The target is a 2'-5' RNA ligase family protein from Microbacterium, or possibly one domain of it. Its binding site combines strands bearing hydrophobic, histidine and threonine side chains with loops rich in proline, aromatic and acidic residues.

Target sequence: MNAALICPVLAAEAVVERHRDQLDTSSEIGVPPHVTVIVPFALPDALDESLRAELAAVIASVSAFFVEFTDIGWFGEEVAWLRAADDSGFRALTSAVHHAFPDFPPYAGEYEDAVPHLTIGTAPPGTPATLRAATANIRSALPIRAVISEVHYGTYEDHAGSWRVLERLPLGSVAGERTAER

Starting design, a minibinder of 67 residues: MREAFNAPPYKRLRRRLRRAWRRWARTGSERARRNYERRLRELSEYEEANGIPSMTGFDFHILLYAD

In silico complex, binder last:
């Protein structure tokens, strides 16, 4: 059993889902289109009530934010992903969680300054040609706009359909919205 | 948990998996795919035996570009 913190980006489904189904192993596990906040993260039996409350408070300390995915990014020639024009909200989430839970550095501490990304697919299991075809198709549907308002804490195994959302953790209210109320 | 991620046997298994994945990417061959799957199982067995939360099958490909 494994655990992760993600931001689901359901606004991207209509554009990316058919490509992810063929090109991204996280789709097989049952994870929706997403940007990862922290992986690996604590297993559920390592988080008592106090730690779960702390996680919720840390996530709530980051205001909900607007995001636009405006371009295609690449890791080498083998991984294609959606690039956010302003990724500062995702970076703030990862930083906040990492400071509060230092035993769980992003990507096990293997990749400093990891860029927030929404994976479209990899080669393998795809090919350079299938990744290029998918990205060309997706580019015609950019920008993809979303509001990021919650983090999902979930678990998964190494088999299809195993992703389970244990907690849906709201971000804080949008600052402009609170100002409008007063 | 940070100490477990840096253990030399675990780092060696991750490097072997990374190399197997890149060989499969380069060749596209069934033999390279089976070798990758073997290395993935070896890493997963080590993770389970040592109580290490796995990141395989979930954004693990970003590790392929770590130094």
């Amino acid at each position: 059993m494994n655990a992760a913190l993600i931001c689901p980006v359901l606004a991207a489904e209509a554009v990316v889902e058919r490509h992810r189904d063929q090109l991204d192993t996280s789709s097989e596990i049952g994870v929706p289109p997403h940007v990862t906040v922290i992986v690996p993260f604590a297993l559920p039996d390592a988080l008592d009530e106090s730690l779960r409350a702390e996680l919720a408070a840390v996530i709530a300390s980051v205001s909900a934010f607007f995001v636009e995915f405006t371009d295609i990014g690449w890791f080498g020639e083998e991984v294609a992903w959606l690039r956010a024009a302003d990724d500062s909200g995702f970076r703030a989430l990862t930083s906040a969680v990492h400071h509060a839970f230092p035993d769980f550095p992003p990507y096990a501490g293997e990749y400093e300054d990891a860029v927030p990304h929404l994976t479209i697919g990899t080669a393998p299991p795809g090919t350079p040609a299938t990744l290029r075809a998918a990205t060309a198709n997706i580019r015609s549907a950019l920008p993809i706009r979303a509001v990021i308002s919650e983090v999902h804490y979930g678990t998964y195994e190494d088999h299809a359909g195993s992703w389970r959302v244990l907690e849906r953790l709201p971000l804080g209210s949008v600052a402009g919205e609170r100002t409008a109320e007063r | 948990m940070r100490e477990a991620f840096n253990a030399p046997p675990y780092k060696r298994l991750r490097r072997r998996l990374r190399r197997a994945w890149r060989r499969w990417a380069r060749t596209g061959s069934e033999r390279a795919r089976r070798n990758y799957e073997r290395r993935l199982r070896e890493l997963s067995e080590y993770e389970e035996a040592n109580g290490i939360p796995s990141m395989t099958g979930f954004d693990f490909h970003i590790l392929l570009y770590a130094d």

All structures and outcomes here are computed predictions, untested by experiment. Each trial edits the template, meaning the best design so far, and is compared with it. Edited positions always belong to the binder.

Trial 1 combines D59->V with H61->N and is predicted to diminish binding. In the binder's C-terminal loop, D59 hydrogen bonds to target T36 and rests against Y107, while binder H61 contacts target V79 and T122. Valine cannot form a side-chain hydrogen bond, and asparagine offers less surface than histidine. Either could matter, but the variant cannot be placed reliably on the target, so its contacts are unknown.

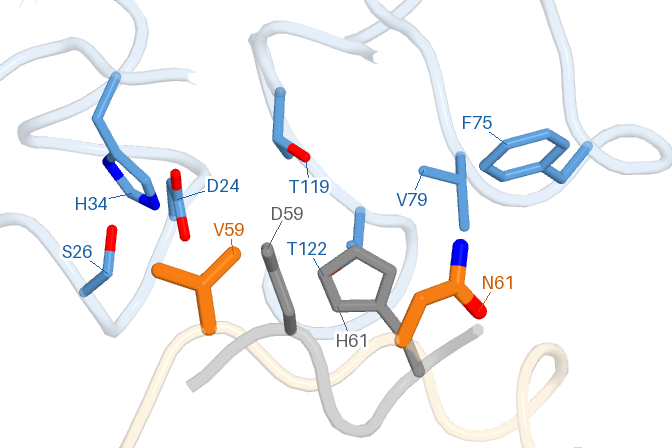
H61->N and D59->V, with old side chains in gray, new ones in orange and target residues, including H34, V79 and T122, in blue. In every panel, a dashed line is a polar contact in that particular model; the discussion ignores those that don't recur across predictions.

In trial 2, F5->L and Y65->F are expected to reduce affinity. F5, in the binder's first helix, lies against target P40, P105 and A108. Binder Y65 hydrogen bonds to target E78 and the backbone of F75. No dependable pose emerges, but the edits shrink a hydrophobic contact residue and remove the bonding hydroxyl, and either may contribute.

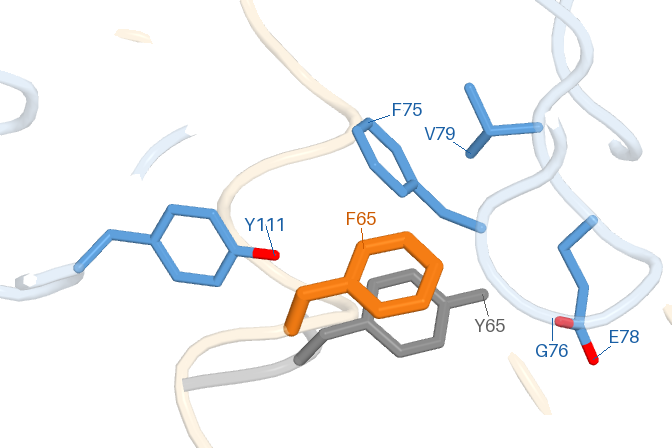
Y65->F with target F75, G76 and E78.

Trial 3 introduces F5->G and P53->F, and predicted affinity decreases. Both original residues touch target P40. Although the new contacts are uncertain, glycine removes the aromatic side chain and may loosen the helix, while phenylalanine replaces a compact, rigid loop residue with a bulky one.

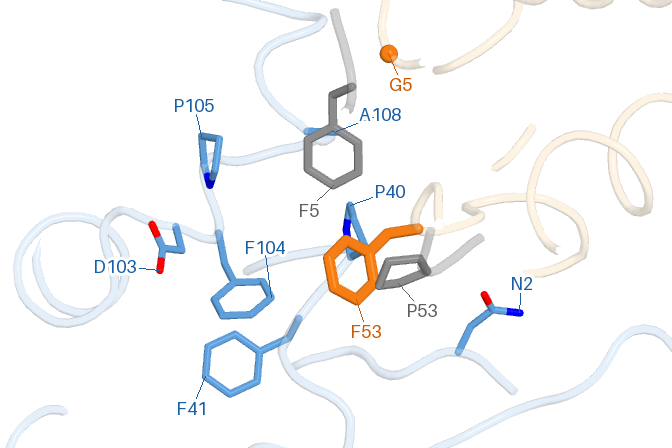
P53->F and F5->G with target P40, P105 and A108.

The pairing of P53->V and F58->L in trial 4 is predicted to impair binding. Binder F58 occupies a largely hydrophobic pocket formed by target A4, I6, V31, H34, V39, Y156 and W163. Leucine may underfill it, and losing proline may relax the loop, though there is no trustworthy pose to distinguish these explanations.

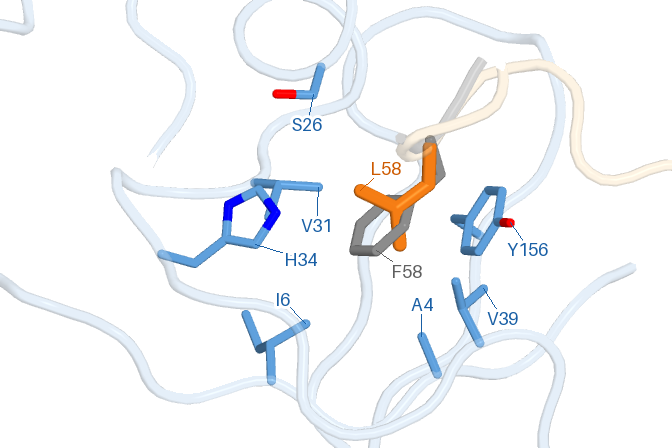
F58->L with target I6, V31, H34 and Y156.

Trial 5, M55->I with F58->W, is predicted to be damaging. The binder's loop residue M55 lies across target V39, P40 and Y107. The variant's placement is unresolved. Branched isoleucine may follow this surface less easily than flexible methionine, and tryptophan may be too large for the phenylalanine pocket.

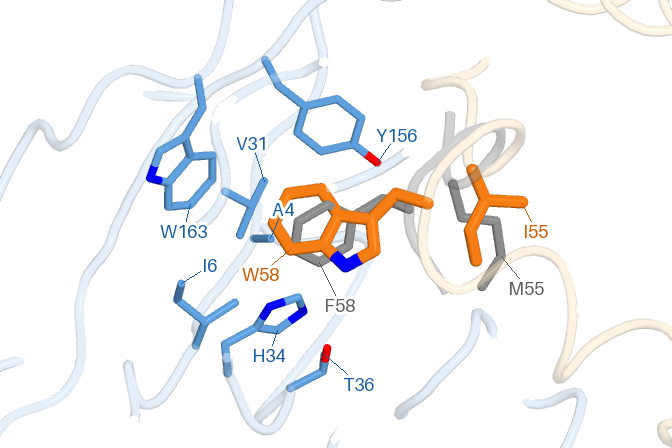
F58->W and M55->I with target I6, H34, Y156 and W163.

Trial 6 makes F60->L and Y65->L, which together are predicted to improve binding. Binder position 60 has no persistent target contact before or after. At position 65, leucine gives up tyrosine's hydrogen bonds and its contact with target G76, settling against target F75 and V79, a nonpolar pair that plausibly suits it. Binder H61 also gains contact with target T119, and binder I62 forms a backbone hydrogen bond to target Y111. The contributions of the edits cannot be separated, and both enter the template.

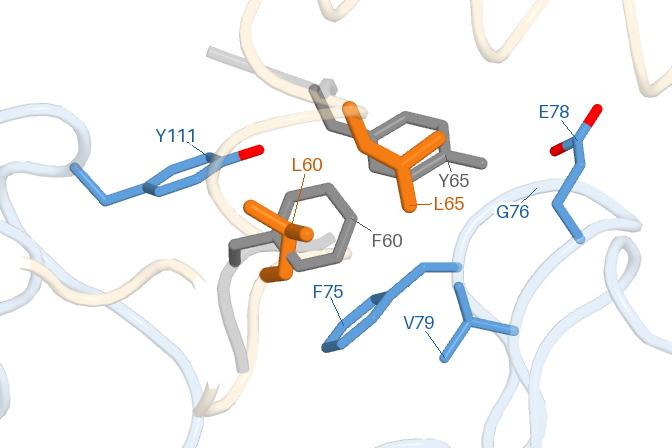
Y65->L and F60->L with target F75, V79 and Y111.

With M55->F and F58->K in trial 7, predicted affinity decreases sharply. The variant has no reliable pose, but the template's arrangement would put a charged lysine in the hydrophobic pocket, a probably costly burial. A rigid ring may also fit poorly where methionine meets target V39, P40 and Y107.

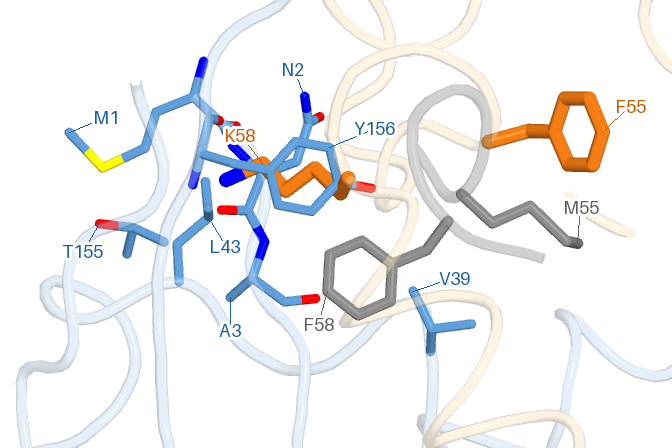
F58->K and M55->F laid onto the earlier design's pose, with target N2, V39 and Y156.

Trial 8 joins R14->E to D59->V and is expected to reduce affinity greatly. R14, in the binder's second helix, forms a salt bridge with target E110. Reversing its charge could turn attraction into repulsion, while valine forfeits the hydrogen bond to target T36. Both reasons are inferred from the template, as the new geometry is uncertain.

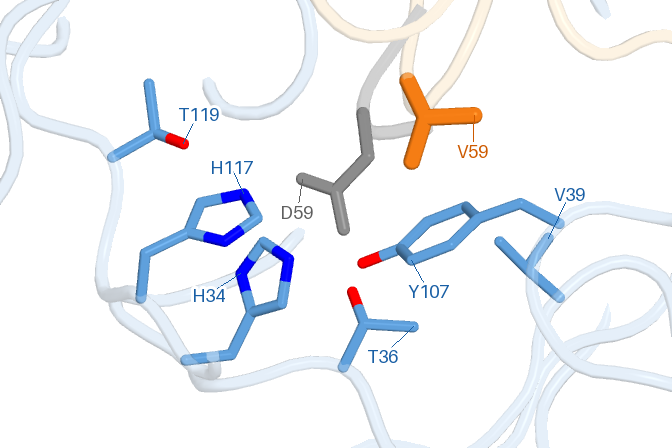
D59->V with target T36, Y107 and H117.

In trial 9, M1->L and D59->I are predicted to diminish binding. The binder's N-terminal M1 touches target F104. Leucine preserves its hydrophobic character, whereas isoleucine puts a nonpolar group where aspartate bonded to target T36. The latter is the larger chemical change, but no credible pose shows which matters.

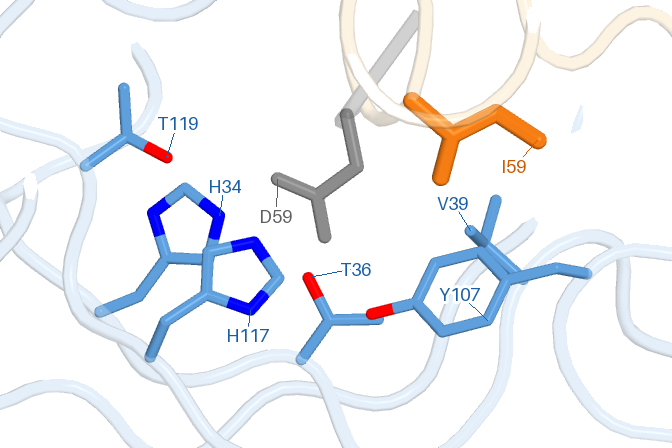
D59->I with target H34, T36 and Y107.

M55->V and D59->Q, the edits of trial 10, are predicted to impair binding. Valine may be too short to span target V39, P40 and Y107. Glutamine can still hydrogen bond, but is longer than aspartate and uncharged. Where either new side chain lies is unresolved.

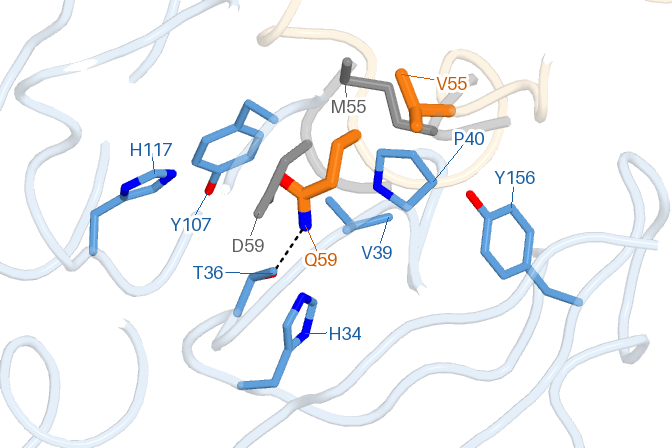
D59->Q and M55->V with target T36, V39, P40 and Y107.

Trial 11 pairs R14->E with D59->N and is predicted to be severely damaging. The salt bridge to target E110 is no longer possible, and no clear binding arrangement results. Asparagine retains aspartate's shape yet, like valine in trial 8, accompanies a large loss. This suggests that the charge reversal, the missing carboxylate or both are responsible.

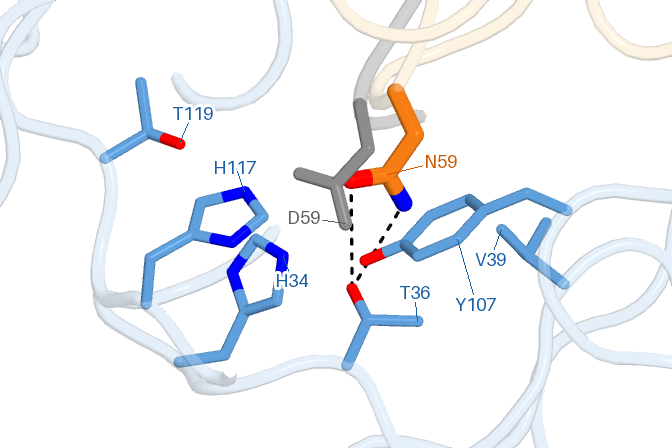
D59->N with target H34, T36 and H117.

Predicted affinity decreases with F5->L and L65->Y in trial 12. The variant restores a larger, more polar residue where leucine meets target F75 and V79, and removes the ring lying against target P40 and P105. Its own contacts cannot be assigned. F5->L also features in trial 2, which hints at a preference for phenylalanine without isolating it.

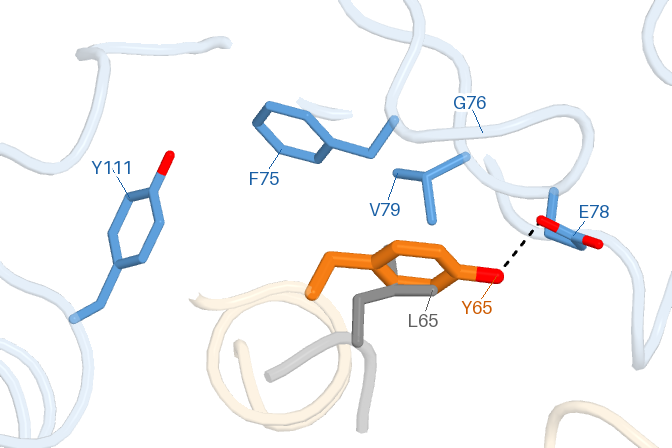
L65->Y with target F75, E78 and V79.

Trial 13, W21->L plus D59->T, is predicted to diminish binding markedly. From the binder's second helix, W21 contacts target E78 and P124 and hydrogen bonds to the latter's backbone. Leucine lacks both the broad ring and its hydrogen bond donor, while threonine removes the charge at position 59. Without a dependable pose, both remain possible causes.

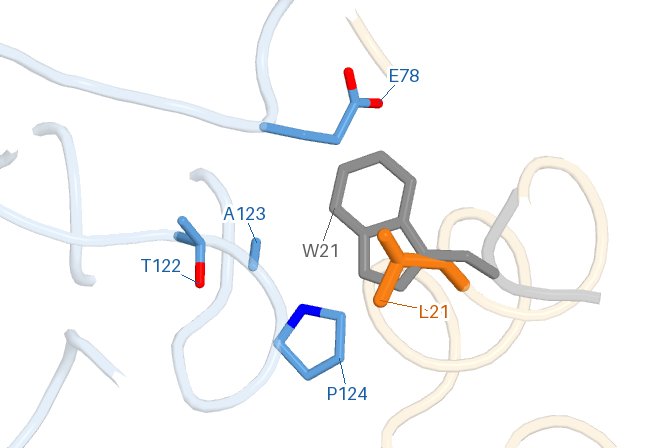
W21->L with target E78, A123 and P124.

In trial 14, R14->L and D59->P are expected to reduce affinity. Leucine cannot form the salt bridge to target E110, and proline cannot reproduce the side-chain bond to target T36. Proline may also distort the loop, although the modelled complex is too uncertain to show this.

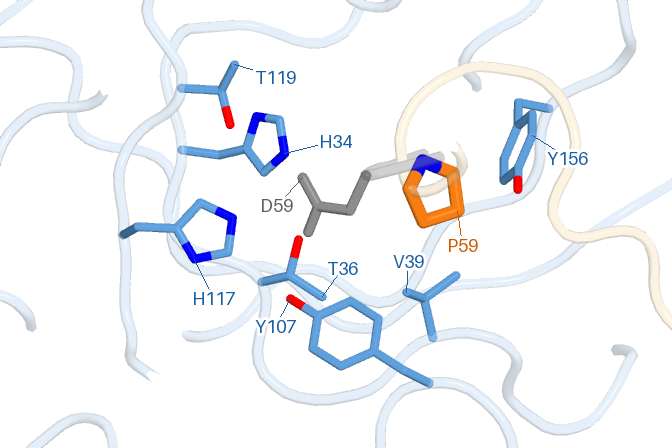
D59->P with target T36, V39 and Y107.

Trial 15 introduces P53->Y and D59->S, a combination predicted to impair binding. Tyrosine adds bulk and backbone freedom where proline meets target P40, and serine is shorter than aspartate and neutral. Either could unsettle the loop, whose new contacts are undetermined.

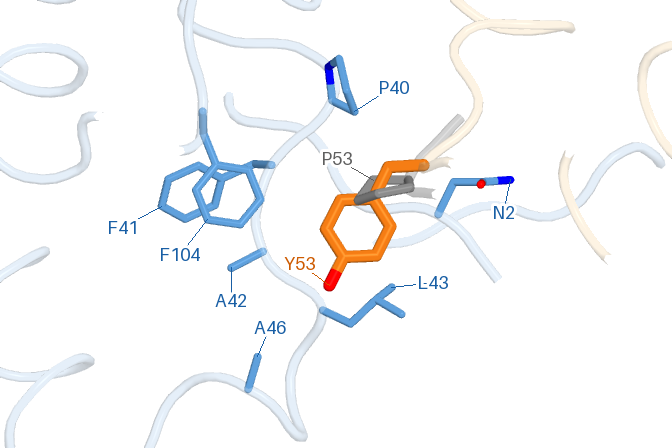
P53->Y with target N2, P40 and F104.

S44->D and H61->D, in trial 16, are predicted to boost binding substantially. Position 44, in the binder's third helix, makes no lasting target contact with either residue. Binder D61 keeps histidine's hydrogen bonds to target H117 and T119 and its contact with V79, but leaves target F75 and T122. A compact carboxylate may suit these polar partners better, though neither edit is tested alone.

Elsewhere, binder R22 gains a salt bridge to target E78, and binder W21 reaches target T122. Binder I62 and L63 lose their packing against target Y111 and E110, respectively. Binder D59 loses its hydrogen bond to target T36, so that bond appears dispensable here. Both edits are carried forward.

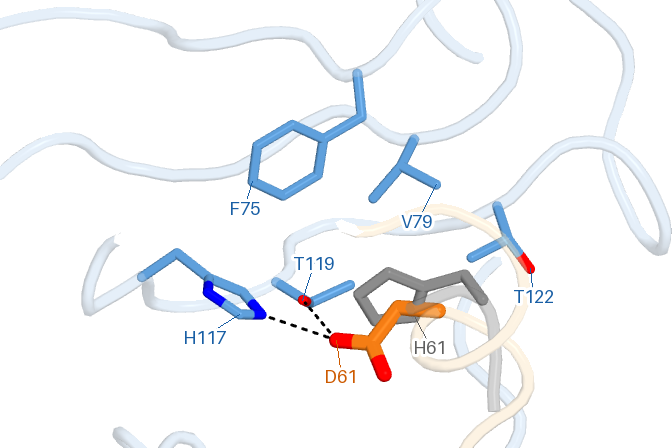
H61->D with target V79, H117 and T119.

Trial 17 makes A4->L and D59->E and is expected to enhance affinity. Position 4, in the binder's first helix, has no stable target contact in either form. In the current template, D59 hydrogen bonds to target T25 and touches S26. Glutamate instead hydrogen bonds to target S26 and H34 and lies against D24 and S26. Its extra reach may explain the gain, despite the like charge of target D24 near either acid. Binder R2 also gains contact with target P102, and a contribution from A4->L cannot be excluded. Both edits join the template.

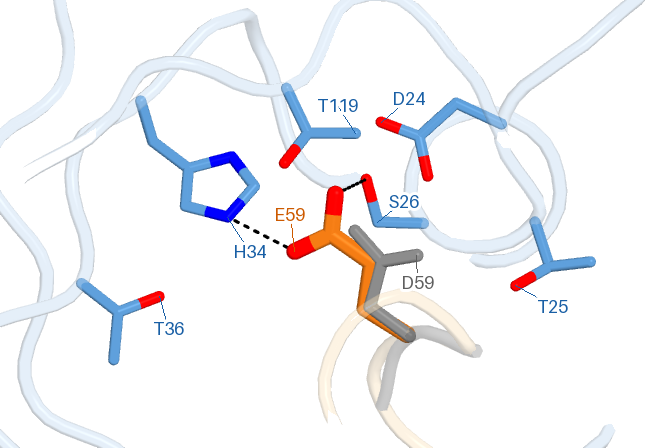
D59->E with target D24, T25, S26 and H34.

In trial 18, A25->V and L60->E are predicted to impair binding severely. A25, in the binder's second helix, only grazes target E78, A123, P124 and P128, while binder L60 now rests on target T25. Valine may crowd that edge or weaken the helix, and glutamate adds negative charge between binder E59 and D61, possibly near target D24. No reliable pose supports either explanation, and the template is retained.

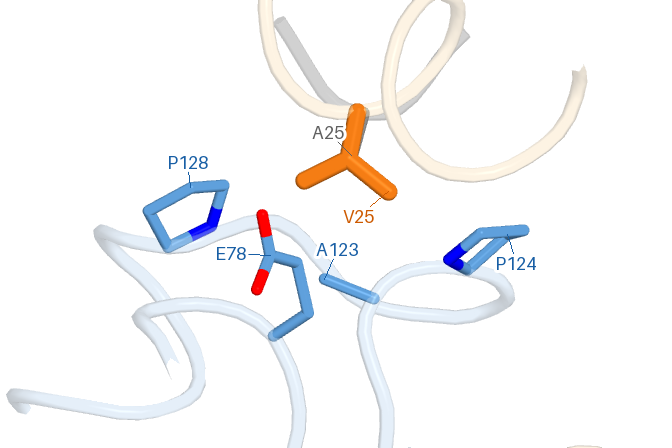
A25->V with target E78, A123, P124 and P128.

The best design overall comes from trial 17 and carries A4->L, S44->D, D59->E, F60->L, H61->D and Y65->L. Its predicted binding is far better than that of the starting design, and its interface is modelled with confidence.

Final sequence: MRELFNAPPYKRLRRRLRRAWRRWARTGSERARRNYERRLRELDEYEEANGIPSMTGFELDILLLAD

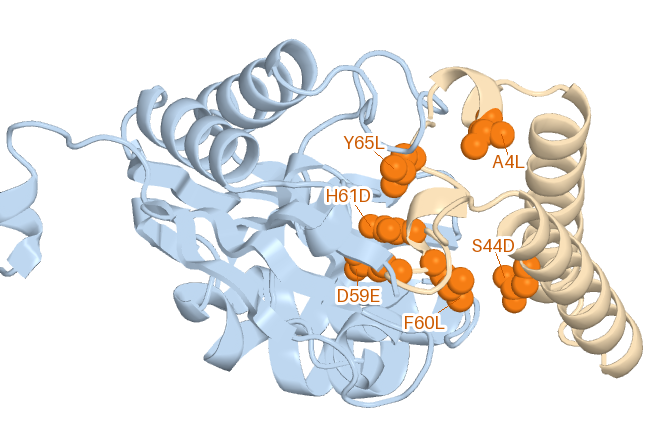
The final complex, with the target in pale blue, the binder in pale orange and side chains that differ from the start as orange spheres.

The predictions favor a binder whose C-terminal loop combines fitted hydrophobic side chains with specifically placed acids. Phenylalanine at 58 fills the target's hydrophobic pocket, methionine at 55 and proline at 53 cover the surface around target P40, and leucine at 65 meets target F75, Y107, Y111 and H117. Glutamate at 59 bonds to target S26 and H34, aspartate at 61 bonds to target H117 and T119, and the backbone of binder residues 62 to 65 engages target Y111. From the helices, the favored designs set the aromatic F5 and W21 against target prolines, and R14, R18 and R22 against target E110 and E78.

Because every trial pairs edits, preferences at single positions remain inferences. With that limit, the predictions disfavor resizing or charging binder F58, replacing its P53 or M55, shrinking its F5 or W21, and removing the positive charge at 14 or the negative charge at 59. They also disfavor an extra acid at 60 combined with valine at 25.